# Reading a nanobody interface on CyaY

The binder covers a face of the β-sheet of CyaY, an iron-sulfur cluster assembly protein from Paraferrimonas, and reaches nearby loops and a helix. This surface mixes small, aromatic and charged side chains. All structures and outcomes here are computed, with binding judged from predicted complexes rather than experiments.

Target sequence: MTDSEFHQVADDFMNRVEHAIDSNELDIDVDRSGNVMTLEFDDGGQLVLNKQEPLHELWLASKLGASHYQYRGDNKDWFDERNQITLDVVLIDMVDKLSGEALDLS

Starting nanobody: QVQLQESGGGLVQAGGSLRLSCAASGTISRLDAMGWYRQAPGKERELVASIIMDVITDYADSVKGRFTISRDNAKNTVYLQMNSLKPEDTAVYYCAVAEEGVELSDDNWDYWGQGTQVTVSS

Modelled complex:
């Protein structure tokens, strides 16, 4: 995977998250700056998704923890090999736990 | 294998300050999460503060505005600056670290220190 291909698939995922938040009118403030996407909730809590270009990874962080995802071209998803789980599943779960909002990435 | 060494505990009068340090050593590949727990006599261990990937900090409500967590990645060391100490802060303070954790709780931190006593007299 080239750096350009990495940014394309990472940006596609971030666009999908932002679109889902907007189209479902969720009470989540989205900020994007460079490699970082920040979801801010009503109570000031945050969930951060960060592009890590040298590793071609997406990194997810919140007060609940941190995890790392590699892109799988055949599945067209982001996967955490250590925890055997997709970013979609974890992100939906973390948004629910941190805000009570139901994020639909389908 | 990671080993944790806490320091900086002791006896202090109410209103005083202490700075706890916890140095991680050994075979370290990635330390995404570092935190401080405390356990007072007869109470369950509770999270005091955590720092995740240097971007997310969290604090127990009872210490917000008085305690500050920070880390030095070059030294693999986490700090807890404790100001305006109260007798209620008396506890054994434990350092905890995790290489990675999707949802961290008392049960899934990878490594724990042996604890350092903090005693705040009235």
């Amino acid at each position: 995977m080239t750096d350009s291909e990495f940014h394309q698939v990472a940006d596609d995922f971030m666009n999908r998250v932002e679109h889902a938040i907007d189209s479902n009118e969720l009470d989540i403030d989205v900020d994007r700056s460079g490699n970082v996407m920040t979801l801010e909730f009503d109570d000031g809590g945050q969930l951060v998704l960060n592009k890590q270009e040298p590793l071609h990874e997406l990194w997810l962080a919140s007060k609940l923890g941190a995890s790392h995802y590699q892109y799988r071209g055949d599945n067209k998803d982001w996967f955490d090999e250590r925890n055997q789980i997709t970013l979609d599943v974890v992100l939906i779960d973390m948004v629910d736990k941190l805000s009570g909002e139901a994020l639909d990435l389908s | 294998q990671v080993q944790l060494q806490e320091s900086g505990g002791g006896l202090v009068q109410a209103g005083g300050s202490l700075r706890l340090s916890c140095a991680a050593s050994g075979t370290i590949s990635r330390l995404d999460a570092m935190g401080w727990y405390r356990q007072a006599p007869g109470k369950e261990r509770e999270l005091v503060a955590s720092i995740i990937m240097d971007v997310i900090t969290d604090y127990a409500d009872s210490v917000k505005g008085r305690f500050t967590i920070s880390r030095d990645n070059a030294k693999n060391t986490v700090y807890l600056q404790m100001n305006s100490l109260k007798p209620e802060d008396t506890a054994v303070y434990y350092c905890a670290v995790a290489e990675e954790g999707v949802e961290l709780s008392d049960d899934n931190w990878d490594y724990w220190g042996q604890g350092t006593q903090v005693t705040v007299s009235s």

Numbering runs sequentially along each chain, not by an antibody scheme. Each candidate is compared with the working design, the best so far. Mutations are always in the binder.

## 1. Asp32→Asn

Hypothetically, would Asp32→Asn make this binder worse or better at binding the target?

Far worse, the prediction says. In CDR1, Asp32 touches the target's Ala66 and hydrogen-bonds to His68. With Asn, no reliable complex emerges, so the cause of such a large drop is unclear.

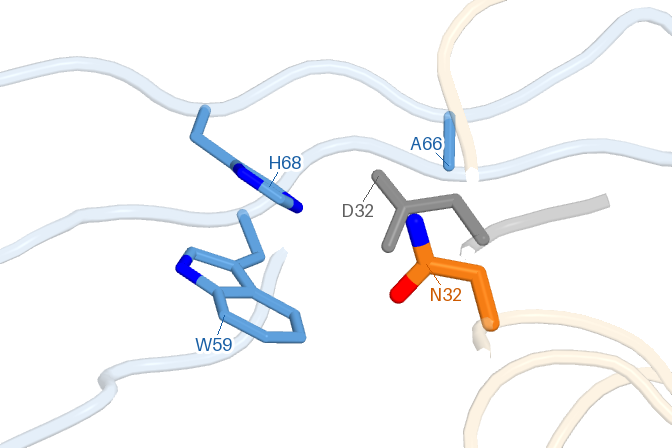
Asp32→Asn near target Trp59, Ala66 and His68, with the old side chain gray, the new one orange and target residues blue. Each close-up shows one of several predicted models, with close polar atoms joined by dashes; the discussion ignores those that don't recur across predictions.

## 2. Ile52→Phe, Asp58→Pro and Asp110→Trp

Where does the variant with Ile52→Phe, Asp58→Pro and Asp110→Trp stand relative to the working design?

Far behind in predicted binding. In CDR2, Ile52 rests on the target's Gly65 and Ala66, and Asp58 on Lys63. In CDR3, Asp110 forms a salt bridge with target Arg82. The candidate has no dependable binding position, and no single mutation can be blamed.

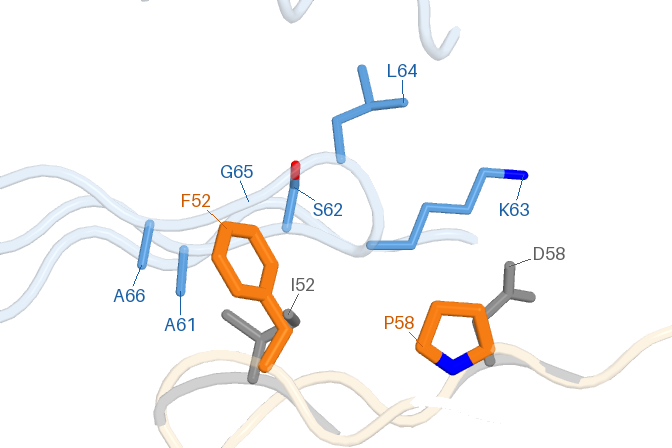
Ile52→Phe and Asp58→Pro laid onto the earlier pose, beside target residues Ala61 through Ala66.

## 3. Glu99→Gln

Would Glu99→Gln be a step backward?

No, the prediction is more like standing still. Glu99 in CDR3 only grazes the target's Arg82, and Gln makes no lasting contact. This charge seems to matter little, and the working design stays.

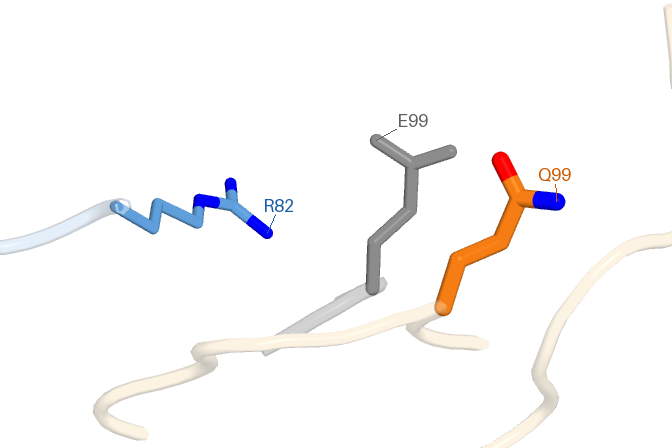
Glu99→Gln near target Arg82.

## 4. Ile56→Asp

How does Ile56→Asp affect this binder compared with the working design?

It is expected to underperform badly. Ile56 in CDR2 nestles among the target's Gln46, Val48, Ala61, Ser62 and Lys63. Asp yields no convincing complex, plausibly because a charge is costly to bury against Val48 and Ala61.

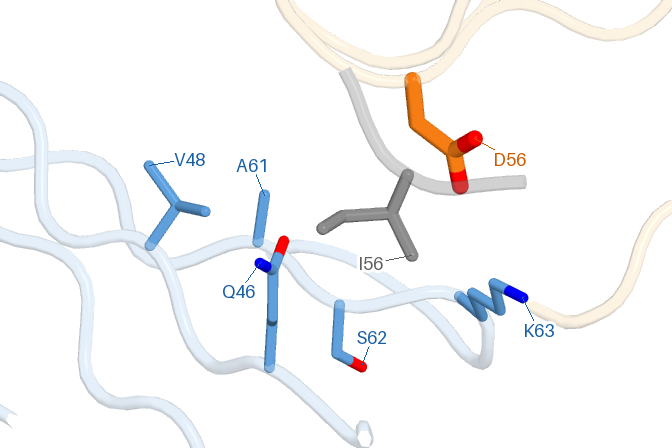
Ile56→Asp with target Gln46, Val48, Ala61, Ser62 and Lys63.

## 5. Val102→Leu

Would Val102→Leu weaken or strengthen binding?

Strengthen it, in the model. Both residues at this CDR3 position touch the target's Asn83 and Val90, but the longer Leu may fill the space better. Binder Glu100 also gains a hydrogen bond to Asn83, and binder Asp32 reaches Trp59, while binder Met53 leaves Ala66. This becomes the working design.

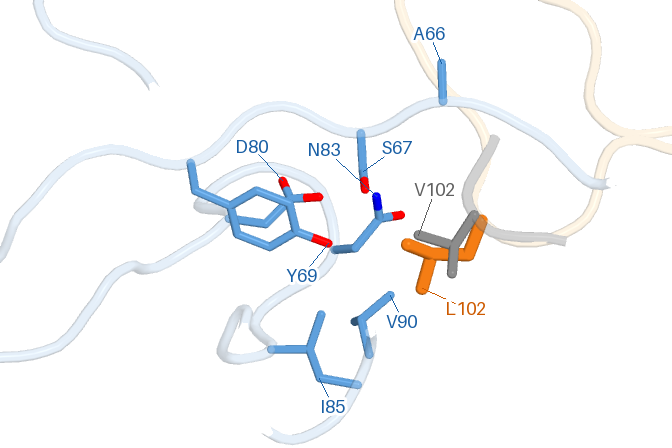
Val102→Leu among target residues including Asn83, Ile85 and Val90.

## 6. Met53→Leu

Where does the Met53→Leu variant rank against the working design?

Behind it, as predicted binding falls. Met53 in CDR2 lies against the target's Asn50, Trp59 and Ala61. Leu trades Asn50 for Ala66, and binder Asp32 loses Trp59. A flexible, unbranched chain may suit this spot better.

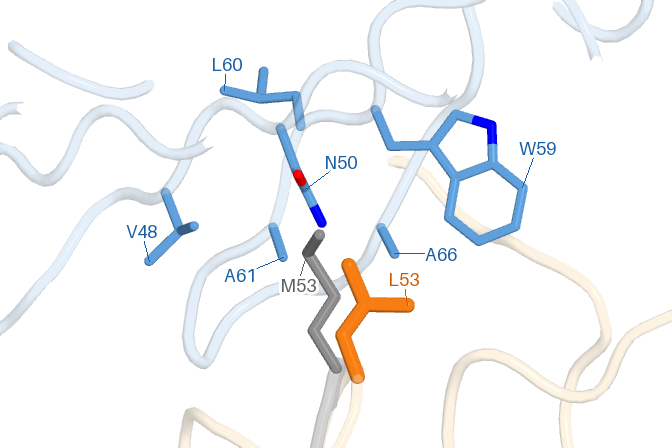
Met53→Leu near target Asn50, Trp59, Ala61 and Ala66.

## 7. Asp32→Leu, Ile52→Asp and Gly101→Leu

Would combining Asp32→Leu, Ile52→Asp and Gly101→Leu set the binder back?

Yes, predicted binding worsens. Leu32 adds the target's Ser67 and His68 to its contacts with Trp59 and Ala66. Asp52 touches only Ala66, where Ile touched Ala61, Lys63 and Gly65. Leu101 in CDR3 keeps the backbone hydrogen bond to Ala66, but binder Glu103 loses its salt bridge with target Lys97. Reduced packing at 52 is one possible cause, though the mutations cannot be separated.

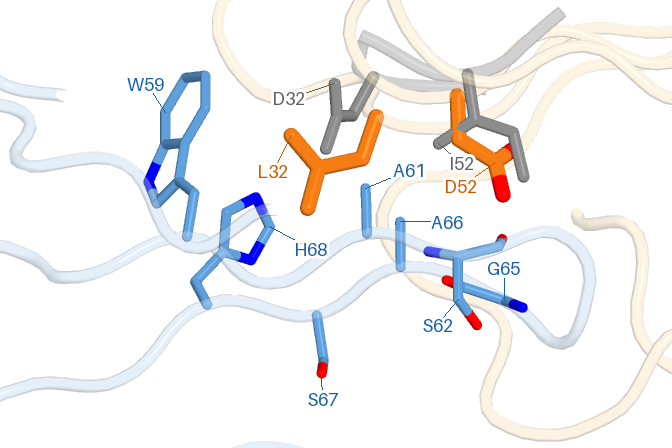
Ile52→Asp and Asp32→Leu near target Trp59, Ala61, Gly65, Ala66 and His68.

## 8. Ser29→Leu, Asp32→Lys and Asp110→Glu

How do Ser29→Leu, Asp32→Lys and Asp110→Glu together affect the binder?

The candidate probably underperforms the working design by a wide margin. Ser29 in CDR1 brushes the target's Trp59, whereas Leu finds no steady partner. Lys32 extends to Ser67 and hydrogen-bonds to His68, and Glu110 preserves the Arg82 salt bridge. Binder Glu100 loses a backbone hydrogen bond to Arg82, but the contacts do not clearly explain so large a loss.

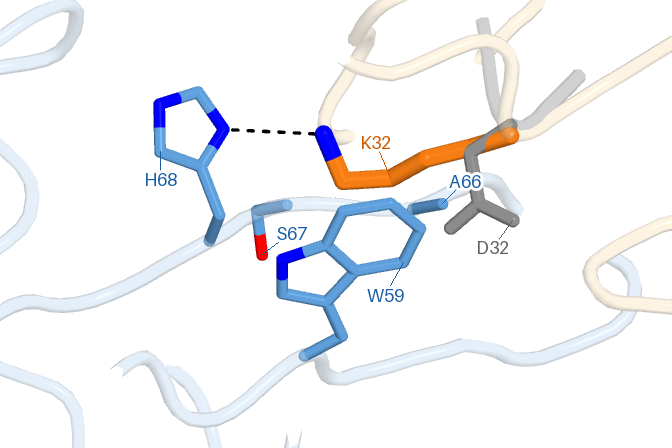
Asp32→Lys with target Trp59, Ala66, Ser67 and His68.

## 9. Gly101→Trp

Hypothetically, would Gly101→Trp make binding worse or better?

Much worse, by prediction. Gly101 makes a backbone-to-backbone hydrogen bond with the target's Ala66. With Trp, the complex cannot be placed reliably, perhaps because the rings are too bulky where the chains run so close.

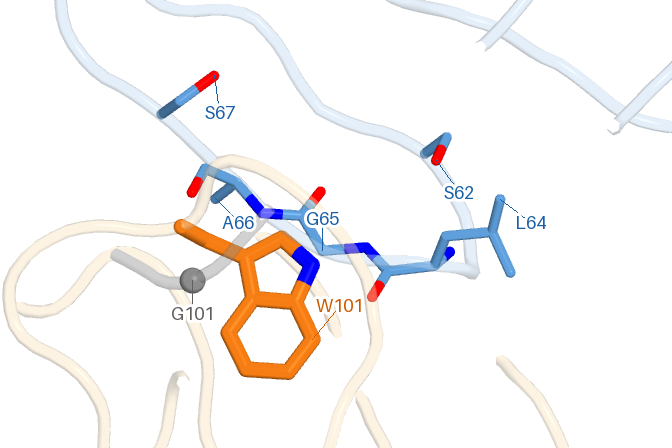
Gly101→Trp laid onto the earlier pose, near target Leu64, Gly65, Ala66 and Ser67.

## 10. Leu102→Met

Where does Leu102→Met leave the candidate relative to the working design?

Far behind in modelled binding. Met keeps the target's Val90 but exchanges Asn83 for Ser67. Binder Glu100 loses its backbone bond to Arg82, and binder Glu103 approaches the like-charged target Asp93. Since Leu also beats Val, shape seems to count here beyond hydrophobicity alone.

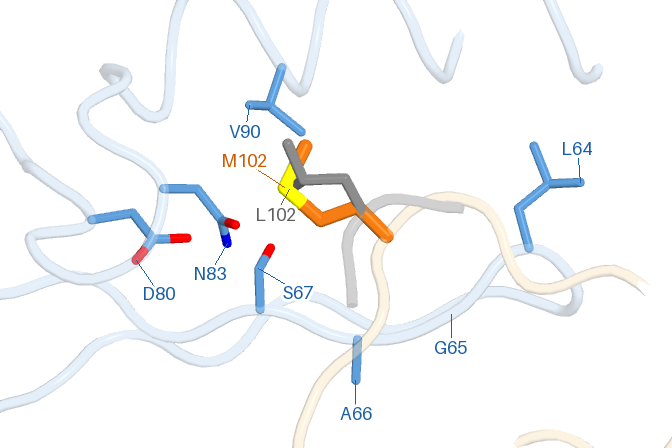
Leu102→Met near target Ser67, Asn83 and Val90.

## 11. Glu100→Leu

Would Glu100→Leu be a step backward?

Yes, binding is expected to worsen. Glu100 in CDR3 lies against the target's Ser67, His68 and Arg82, hydrogen-bonding with the latter two and with Asn83. Leu touches only Ala66. Escaping the like-charged target Asp80 apparently does not repay the lost polar network.

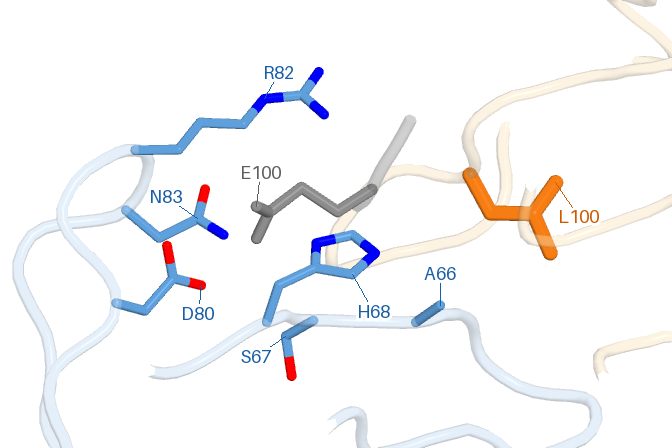
Glu100→Leu near target Ala66, His68, Asp80, Arg82 and Asn83.

## 12. Asp32→Val

How does Asp32→Val compare with the working design?

It probably matches it. Val touches the target's Trp59 and Ala66 just as Asp does. A negative charge therefore seems dispensable in this design, despite the earlier result with Asn. Asp32 stays.

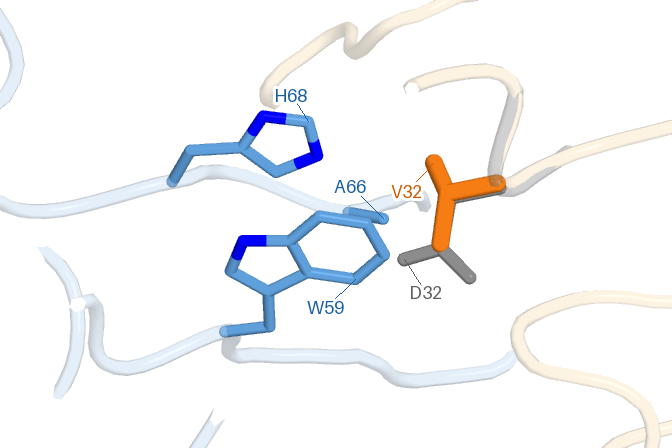
Asp32→Val with target Trp59, Ala66 and His68.

## 13. Glu100→Trp

Would Glu100→Trp hurt or help binding?

The prediction is that it hurts greatly. Trp still covers the target's Ser67, His68 and Arg82 but makes none of Glu's hydrogen bonds. Taken with the Leu result, this suggests that packing cannot replace polar bonding here.

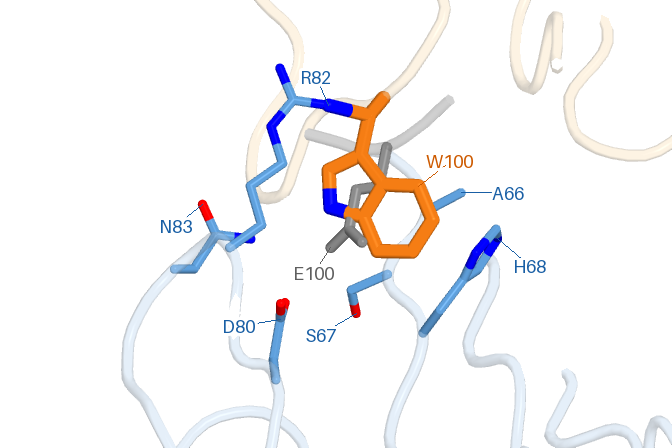
Glu100→Trp near target Ser67, His68, Arg82 and Asn83.

## 14. Met53→Val

Where does the Met53→Val variant stand against the working design?

Far behind, as computed. Val touches the same target residues, Asn50, Trp59 and Ala61, but binder Asp32 loses Trp59, Ile52 loses Ala61, and Glu100 loses its backbone bond to Arg82. As with Leu, a branched replacement may unsettle the wider interface.

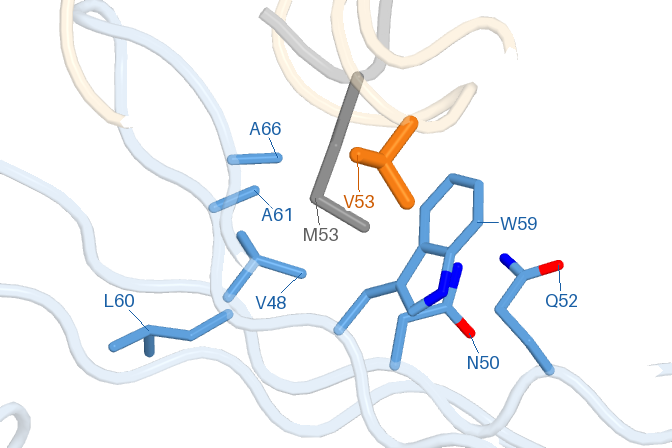
Met53→Val near target Asn50, Trp59 and Ala61.

## 15. Gly101→Thr

Would Gly101→Thr set this binder back?

No, it is a predicted step forward. Thr retains the backbone bond to the target's Ala66. Binder Glu103 gains a backbone hydrogen bond with target Leu64, and binder Leu104 settles against the same residue, although binder Asp110 loses its Arg82 salt bridge. A small branched residue may steady the loop without Trp's bulk. This becomes the working design.

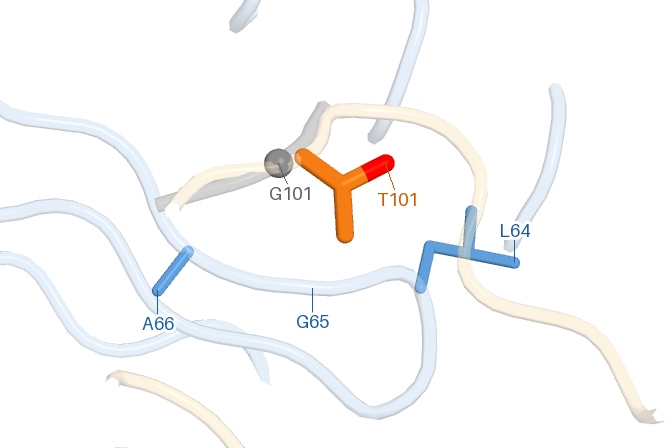
Gly101→Thr beside target Leu64, Gly65 and Ala66.

## 16. Arg30→Leu, Val55→Trp and Asp110→Ala

How do Arg30→Leu, Val55→Trp and Asp110→Ala together affect the binder?

The candidate probably outperforms the working design. In CDR1, Arg30 gives up its salt bridge with the target's Glu57 and its hydrogen bond to His68, and Leu rests on Trp59 instead. Binder Leu31 now meets Trp59, Ala66 and His68, while Asp32 leaves the latter two. Trp55 in CDR2 touches target Val48, as Val did, and neither residue at 110 makes steady contact. Hydrophobic cover for Trp59 may explain the gain, but no mutation is tested alone. All three are kept.

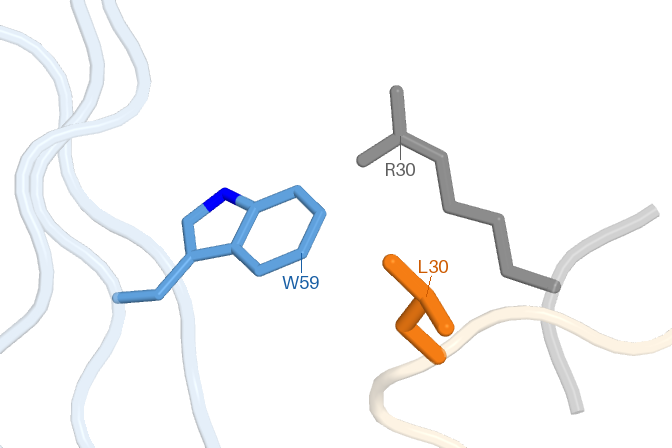
Arg30→Leu near target Trp59, with the old binder laid onto the new pose.

## What this target wants from a binder

The last candidate is the best overall, predicted to bind far better than the start through a confidently modelled interface. It carries Arg30→Leu, Val55→Trp, Gly101→Thr, Val102→Leu and Asp110→Ala.

Final sequence: QVQLQESGGGLVQAGGSLRLSCAASGTISLLDAMGWYRQAPGKERELVASIIMDWITDYADSVKGRFTISRDNAKNTVYLQMNSLKPEDTAVYYCAVAEETLELSDDNWAYWGQGTQVTVSS

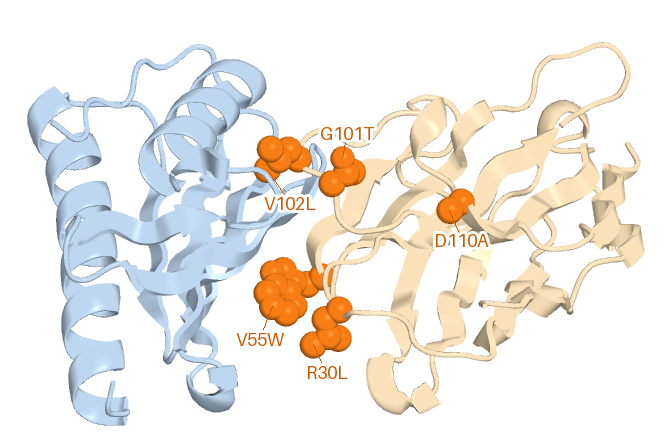
The final complex, with the target pale blue, the binder pale orange and side chains that differ from the start as orange spheres.

In CDR3, the predictions favor Glu100 for polar bonds with the target's His68 and Arg82, a modest Thr101 whose backbone pairs with Ala66, and Leu102 against Asn83 and Val90. Binder Leu104 adds a backbone bond to target Leu64.

In CDR2, they favor hydrophobic Ile56 over the target's Val48 and Ala61, with Ile52 and Trp55 packing nearby. Met is preferred at binder position 53, although it makes no steady contact in the final model. In CDR1, Leu30 and Leu31 cover target Trp59, an arrangement supported only as part of a combined change.

The predictions disfavor Asp at binder position 56, Leu or Val at 53, Leu or Trp at 100, Trp at 101 and Met at 102. Position 32 tolerates Val but fares badly with Asn in the starting design, while the charges at 30, 99 and 110 appear dispensable.